The target is a cupin domain-containing protein from Verrucomicrobiota, possibly a single domain of it: MNTLLSPTEPGHLSLLAPVATTTHGIVSRAVITTPALRLTLFHFAVGQELSEHTSKARAIVQILTGGCRFTVNGTAHELRAGDLLAMPPRAPHSVFATEAFSMLLTQITEPAATETAAPAATAAPSAR

The starting binder is a nanobody (VHH), numbered sequentially rather than by an antibody scheme: QVQLVESGGGVVQPGRSLRLSCAASGFIDGILEMGWYRQAPGKQRELVARIIVKKGKTNYADSVKGRFTISRDNSKNTMYLQMNSLKPEDTAVYYCAAFAINEYGDFPYYWGQGTQVTVSS

The two are predicted to dock like this:
């Protein structure tokens, strides 16, 4: 078990508690994990980046401290503490730390009720 | 489910070189970053060097800049650490690490079992 909170017991933590500044890498901590829900707390040192990737889950990002450039579907968003970004499933995205920052990533696995039909497009995603 | 296997550790005299290797296998398409960490007895594990897989961008701990070089062979899914001008202070267990997004959407760090590097006269 590697989560900060139990999925079956009440609990709390401060997402804004000070974390020792690191000049290296990205720190991620699983906060809660269930079959339908994943909460992950990230701390990025300035200049760090999370390369472009996709996820099957619907995702919500909340910037807790600092700021970043968050790119989704090729469009960059300059985000700061207090900002929220929503991403539909399978949207390509990347993150660059314009300053040291932290964020909470919420990933939700949605029921497979939605049809997979996408309009015919030159580069439509094939998987959901 | 990424497996990392380190090799290349050993005992060397100060001023000599070693090259560490880390072979990655399993679900490697999700790997976003790889790195080397080290832990000396009684100390916390610390980052030595890292490389962002797609861009090749590297970062180094100040204590190893100019002496260590991280690199990656994408065709072999193998990361290397060239360690030159070794000092007794570099003595530690060296761990390969990979930061990834897995098939479930988690962002795990994967760790190798470690390889001992000992620098002594």
């Amino acid at each position: 078990m590697n989560t900060l909170l139990s999925p079956t017991e009440p609990g709390h933590l401060s997402l804004l508690a000070p974390v020792a500044t690191t000049t290296h890498g990205i720190v991620s901590r699983a906060v809660i994990t269930t079959p339908a829900l994943r909460l992950t707390l990230f701390h990025f040192a300035v200049g760090q980046e999370l390369s472009e990737h996709t996820s099957k889950a619907r995702a919500i990002v909340q910037i807790l401290t600092g700021g970043c450039r968050f790119t989704v579907n090729g469009t960059a968003h300059e985000l700061r503490a207090g900002d929220l970004l929503a991403m539909p499933p399978r949207a390509p995205h990347s993150v660059f730390a314009t300053e040291a920052f932290s964020m909470l990533l919420t990933q939700i696995t949605e029921p497979a009720a939605t049809e997979t039909a996408a309009p015919a497009a030159t580069a439509a995603p094939s998987a959901r | 489910q990424v497996q990392l296997v380190e090799s290349g550790g050993g005992v060397v005299q100060p001023g000599r070189s070693l090259r560490l290797s880390c072979a990655a296998s399993g679900f490697i398409d999700g790997i976003l970053e790889m790195g080397w960490y080290r832990q000396a007895p009684g100390k916390q594990r610390e980052l030595v060097a890292r490389i962002i897989v797609k861009k090749g961008k590297t970062n180094y701990a100040d204590s190893v800049k100019g002496r260590f070089t991280i690199s990656r062979d994408n065709s072999k899914n193998t990361m290397y650490l060239q360690m030159n001008s070794l000092k007794p202070e570099d003595t530690a267990v060296y761990y390969c690490a990979a930061f990834a997004i897995n098939e479930y959407g988690d962002f795990p760090y994967y760790w190798g079992q470690g390889t001992q590097v000992t620098v002594s006269s």

The site combines hydrophobic strand residues of the target (I26, F42, L50 and L105) with polar and charged ones (S28, R38, Q48 and E49) and loop residues such as H24, S51 and H53. The nanobody's CDR3 loop covers the hydrophobic group and reaches target R38, CDR2 faces target Q48 and E49, and CDR1 touches target L50. All structures and binding outcomes described here, however plausible, are computed rather than measured.

## Variant 1: D106W

Binder D106, in CDR3, forms a salt bridge with target R38. With tryptophan in its place, the variant scores below the starting nanobody, which remains the working design.

No reliable binding pose emerges. Both the lost charge pair and the bulk of the indole ring are possible causes.

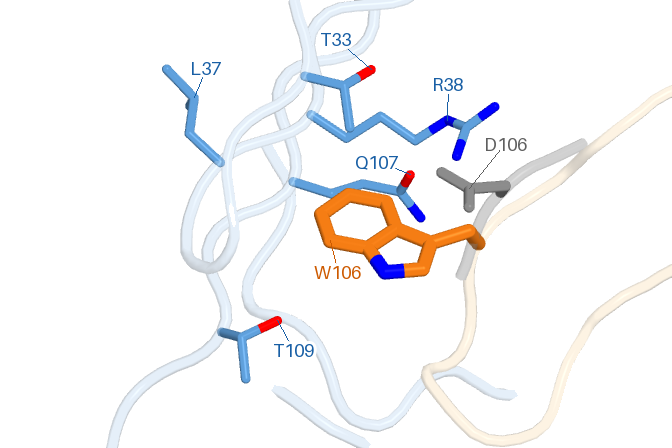
D106W near target T33, L37, R38, Q107 and T109, with the old side chain in gray, the new one in orange and target residues in blue. In every panel, a dashed line is a polar contact in that particular model; some don't hold up in repeat predictions, and the text doesn't count them.

## Variant 2: R50K

In CDR2, binder R50 hydrogen-bonds to target Q48. Replacing it with lysine gives a variant that scores above the working design, and R50K is carried forward.

K50 keeps the bond to Q48 and adds one to the backbone of target H24, while binder L32 loses its contact with target L50. The charge is unchanged, so the gain probably reflects how lysine's compact amino group fits between its two partners.

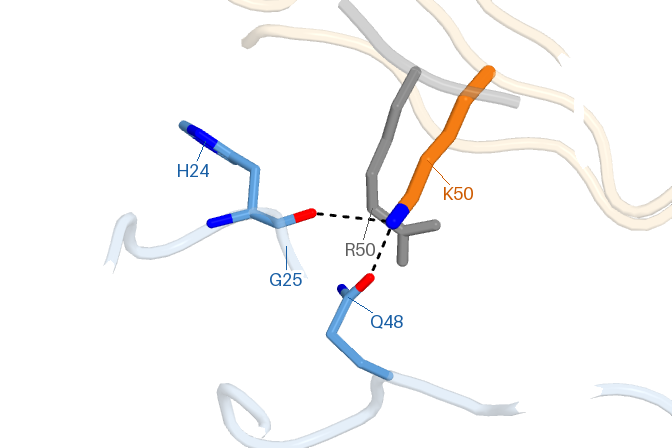
R50K beside target H24, G25 and Q48.

## Variant 3: Y104D/D106A

Both CDR3 residues engage target R38, Y104 through a backbone hydrogen bond and D106 through its salt bridge. The pair of replacements scores above the working design, and both are kept.

D104 retains the backbone bond, and A106 rests against R38. Moving the acid may preserve a favorable charge near the arginine while a small side chain fits beside it, but neither replacement is tested alone.

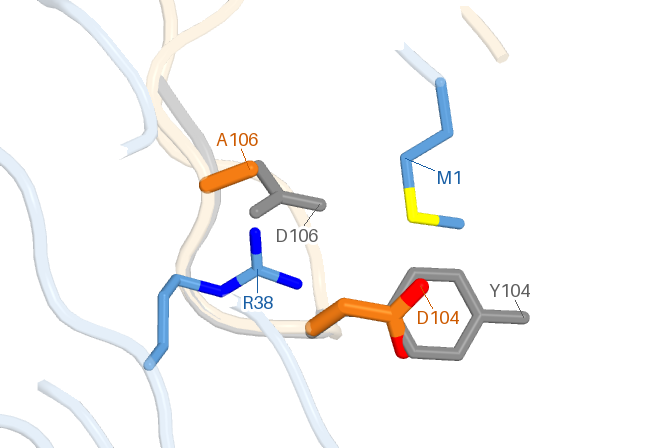
Y104D/D106A with target M1 and R38.

## Variant 4: K50R/K57R/I101V

In the working design, binder K50 bonds to target H24 and Q48, binder K57 in CDR2 forms a salt bridge with target E49, and binder I101 in CDR3 lies against target H53. This variant scores far below it.

R50 only grazes H24, and R57 has no lasting contact. V101 still touches H53, and binder F107 gains contact with target L50. The loss of polar links in CDR2 is the likeliest cost, though it cannot be assigned to one replacement.

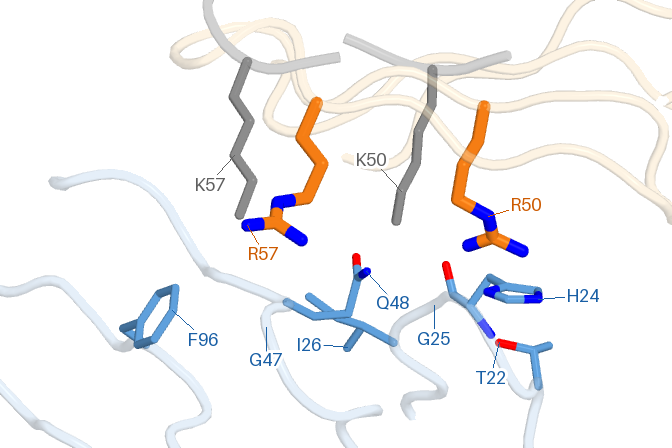
K50R/K57R among target H24, G25, G47, Q48 and F96.

## Variant 5: K57R/A106Y

Here the replacements fall on binder K57, paired with target E49, and binder A106, which sits against target R38. The result scores far below the working design.

The complex cannot be modelled with confidence. Together with D106W, this suggests that a large aromatic ring fits poorly at binder position 106, although K57R may contribute.

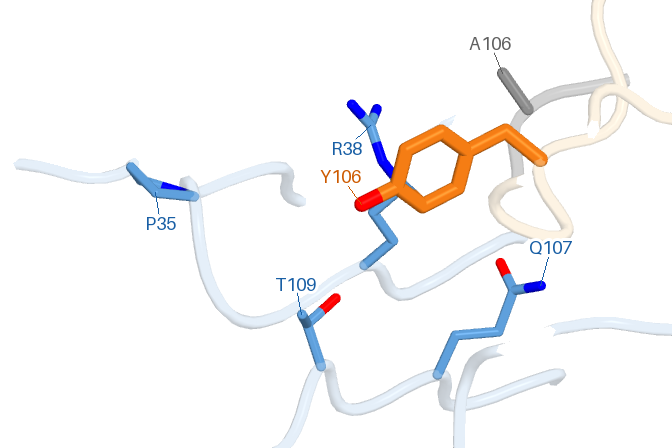
A106Y near target P35, R38, Q107 and T109.

## Variant 6: K50Y/K57D

These replacements remove two CDR2 lysines: K50, bonded to target H24 and Q48, and K57, paired with target E49. The variant scores below the working design.

Y50 lies against target G25 and Q48 and still hydrogen-bonds to Q48, but the H24 bond is gone. D57 puts a negative charge close to E49. Binder L32 shifts from target H53 to target L50, which binder F107 also touches. Charge repulsion and the missing bond plausibly outweigh the added packing.

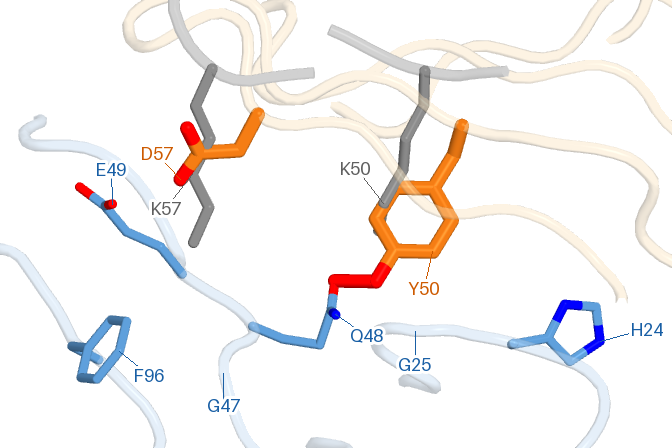
K50Y/K57D with target H24, G25, G47, Q48 and E49.

## Variant 7: K50R

Binder K50, which links the target's H24 backbone and Q48, returns to arginine with nothing else altered. This scores below the working design.

R50 holds only the bond to Q48. The result mirrors variant 2 and supports the inference that lysine bridges the two partners more readily.

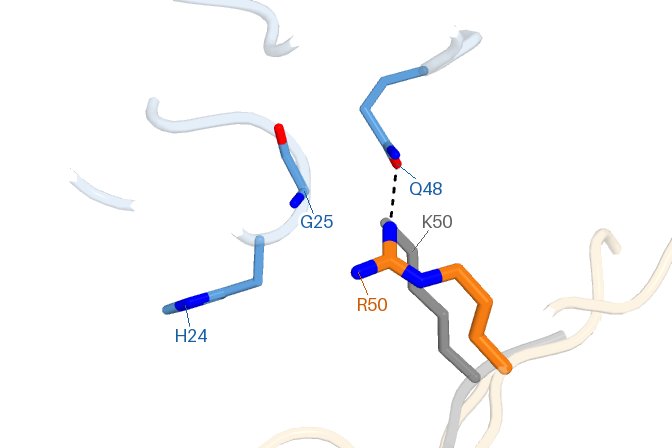
K50R beside target H24, G25 and Q48.

## Variant 8: K50R/I101L

The same replacement of binder K50 now accompanies a change to binder I101, the neighbor of target H53. Together they score below the working design.

R50 again bonds to target Q48 alone. L101 maintains the H53 contact, and binder L32 regains target L50. Arginine could account for the drop by itself, so little can be concluded about leucine.

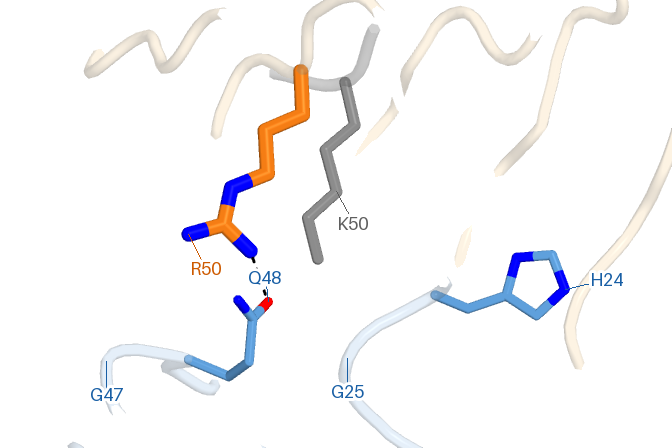
K50R with target H24, G25, G47 and Q48.

## Variant 9: V53S/K55S/F107Y

In CDR2, V53 has no stable contact, while K55 lies against target E49 and forms a salt bridge with it. In CDR3, F107 makes a backbone hydrogen bond to target S28 and packs against target F42 and L105. The variant scores above the working design, and all three replacements are adopted.

Y107 keeps those contacts and adds both packing and a hydrogen bond with target H53. Binder S55 hydrogen-bonds to E49, although binder K57 loses its salt bridge there. Target S51 gains a light touch from binder S53, packing from binder L32 and a backbone bond from binder K54. Tyrosine seems suited to a hydrophobic patch edged by histidine, and the serines may let CDR2 settle closer, but the credit belongs to the set.

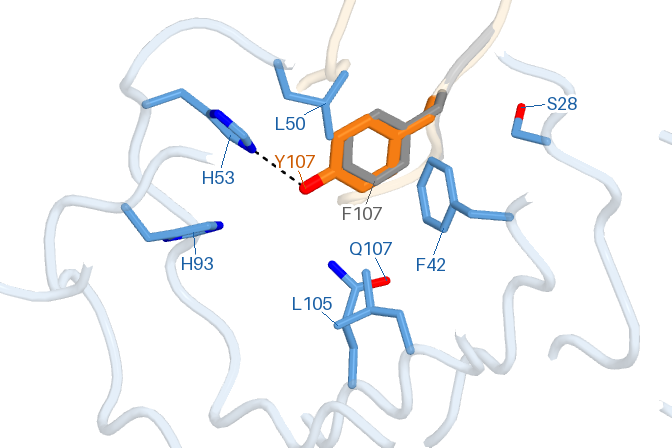
F107Y among target S28, F42, L50, H53 and L105.

## Variant 10: K50R/Y107F

Two binder positions revert to their starting residues: K50, bonded to target H24 and Q48, and Y107, which contacts target S28, F42, H53 and L105. The combination scores far below the working design.

F107 loses both interactions with H53, and binder L32 no longer packs against target S51. R50 keeps both hydrogen bonds this time, so arginine can reach H24. The contacts point toward the missing tyrosine hydroxyl, but K50R has already proved unfavorable alone and may share the cost.

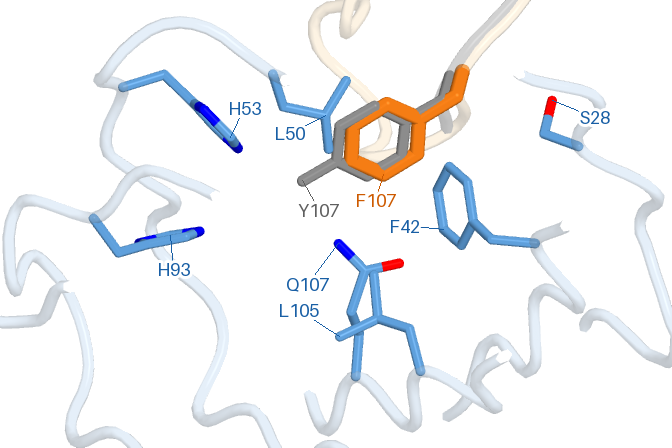
Y107F among target S28, F42, L50, H53 and L105.

## Variant 11: L32T/F99Q/A106D

Binder L32, in CDR1, touches target S51 and H53 and makes a backbone bond to S51. In CDR3, F99 covers target I26, S28 and L50, and A106 meets target R38. With all three replaced, the nanobody scores far below the working design.

Its placement on the target is uncertain. Exchanging nonpolar side chains for polar ones probably weakens the packing, particularly over the target's I26 and L50.

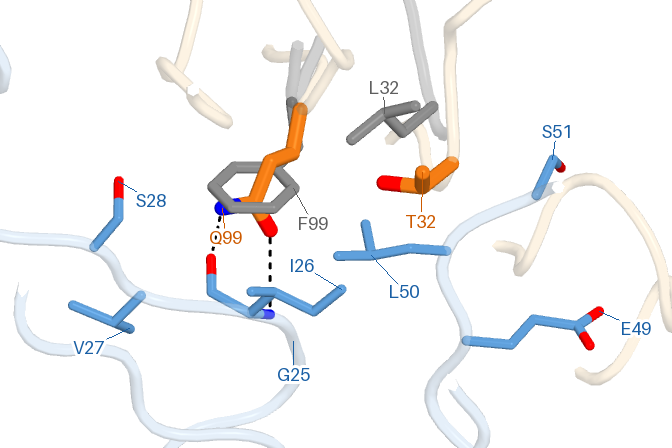
L32T/F99Q near target I26, S28, E49, L50 and S51.

## Variant 12: K50T/I52E/I101Y

Binder K50 bonds to target H24 and Q48, binder I52 in CDR2 leans on target E49, and binder I101 touches target H53. The variant scores far below the working design.

The short T50 only brushes Q48. E52 hydrogen-bonds to target S51 but brings its negative charge against E49. Y101 keeps H53 and adds packing and a hydrogen bond with target S55, while binder L32 trades packing on target S51 for target L50. The new bonds apparently cannot offset the repulsion and the loss of the lysine's links.

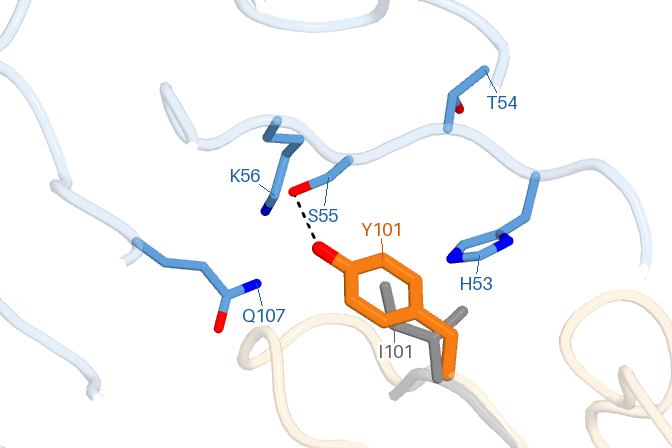
I101Y with target H53, T54, S55, K56 and Q107.

## Variant 13: Y107N/Y109F

Of these two CDR3 tyrosines, Y107 sits against target F42, H53 and L105, whereas Y109 only skims target I26 at this stage. Replacing both gives a variant that scores far below the working design.

No dependable pose is found. Asparagine can form hydrogen bonds but cannot cover a hydrophobic patch as a ring does, making Y107N the likelier cause, though it is not isolated.

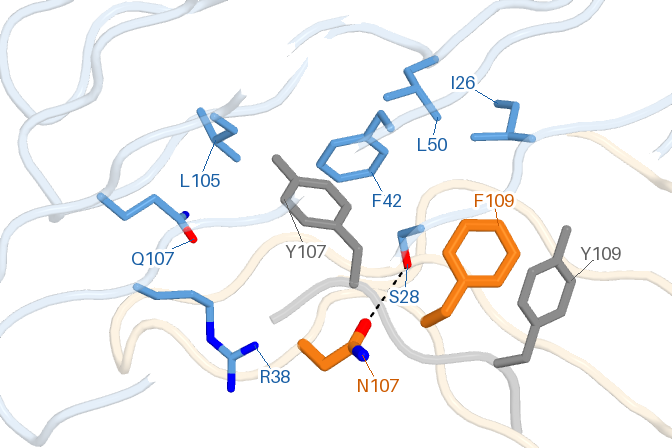
Y107N/Y109F near target I26, S28, F42, L50 and L105.

## Variant 14: L32V/S55T/F99P

Binder L32 contacts target S51 and H53, binder S55 bonds to target E49, and binder F99 spans target I26, S28 and L50. This set scores far below the working design.

The pose is too uncertain to read contacts from. Proline removes an aromatic surface and constrains the backbone, which may disturb CDR3, and the two beta-branched replacements could add to the effect.

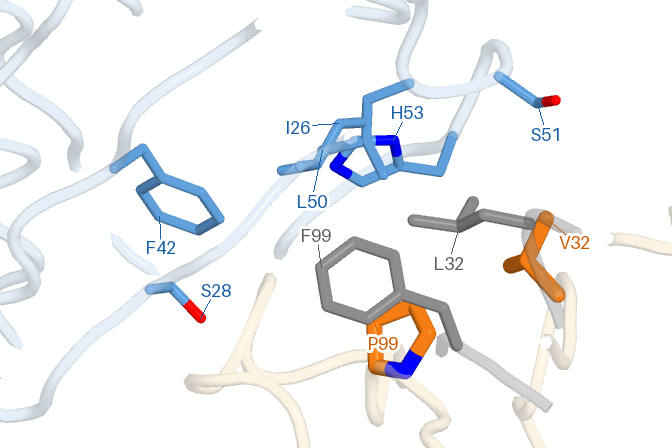
L32V/F99P with target I26, S28, F42, L50, S51 and H53.

## Variant 15: K57R/N59F

Binder K57 now hydrogen-bonds to the backbone of target G47, and its CDR2 neighbor N59 has no persistent partner. The variant scores above the working design, and both replacements are carried forward.

R57 keeps the G47 bond and forms a salt bridge with target E49. F59 lies against target H24 and Q48, and binder S53 gains a backbone bond to target S51. The ring plausibly adds useful packing while arginine serves two partners. K57R also appears in variants 4 and 5, so any benefit from it may depend on its surroundings.

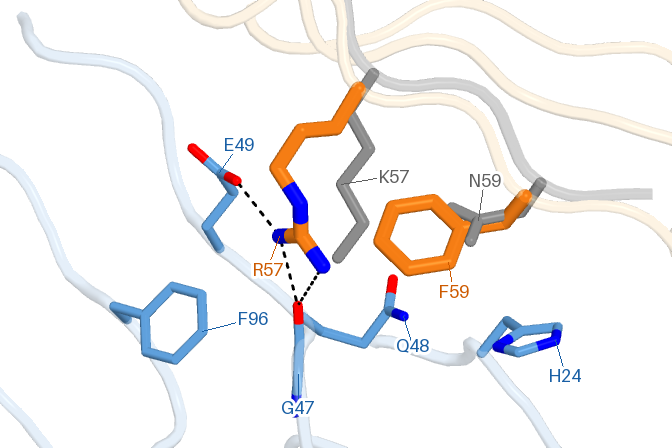
K57R/N59F with target H24, G47, Q48, E49 and F96.

## Variant 16: P108K

Binder P108, in CDR3, makes no sustained contact with the target. Lysine here scores about level with the working design, so proline stays.

K108 touches target M1, and binder F99 picks up target F42. These extra contacts bring no clear predicted benefit, perhaps in part because a chain end is often mobile.

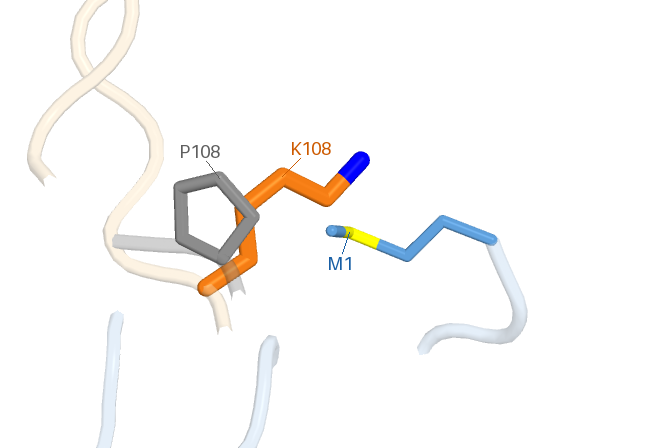
P108K beside target M1.

## Variant 17: L32P/E33R

In CDR1, L32 makes a backbone bond to target S51 and packs against target S51 and H53, while E33 lightly touches target I26 and E49. The double replacement scores far below the working design and is dropped.

No convincing pose results. Proline lacks a backbone amide hydrogen and restricts loop shape, so it may disrupt the S51 bond. The charge reversal next door could also matter.

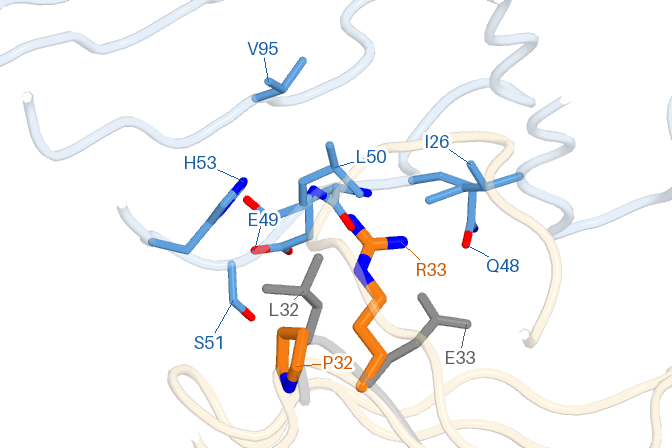
L32P/E33R laid onto the earlier design's pose, near target I26, E49, L50, S51 and H53.

## The final design

The best design is variant 15, which carries R50K/V53S/K55S/K57R/N59F/Y104D/D106A/F107Y. It scores far above the starting nanobody, and its interface is predicted with confidence.

Its sequence is: QVQLVESGGGVVQPGRSLRLSCAASGFIDGILEMGWYRQAPGKQRELVAKIISKSGRTFYADSVKGRFTISRDNSKNTMYLQMNSLKPEDTAVYYCAAFAINEDGAYPYYWGQGTQVTVSS

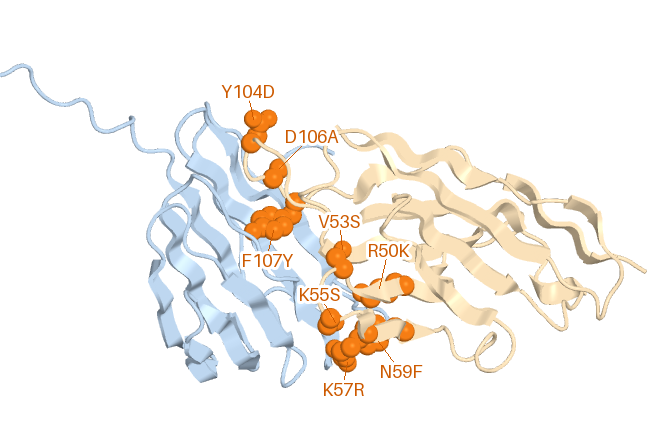
The whole final complex, with the target in pale blue, the binder in pale orange and side chains that differ from the start as orange spheres.

## What this target wants from a binder

In CDR3, the predictions favor aromatic rings over the hydrophobic strands: binder F99 on target I26 and L50, and binder Y107 on target F42 and L105, with a hydrogen bond to target H53. Beside target R38, they favor binder D104 together with a small A106.

In CDR2, they favor hydrogen-bond donors facing the target's polar edge. Lysine at binder position 50, the one gain isolated by a single replacement, links target H24 and Q48. Binder S55 and R57 engage target E49, and binder F59 adds packing on target H24 and Q48. Backbone bonds from binder L32, S53 and K54 hold target S51.

The predictions disfavor large rings at binder position 106, acids at binder positions 52 and 57 next to target E49, polar residues or proline at binder positions 32 and 99, and loss of the ring at binder position 107. Most of these cautions come from combined replacements, so they are less certain for any single position.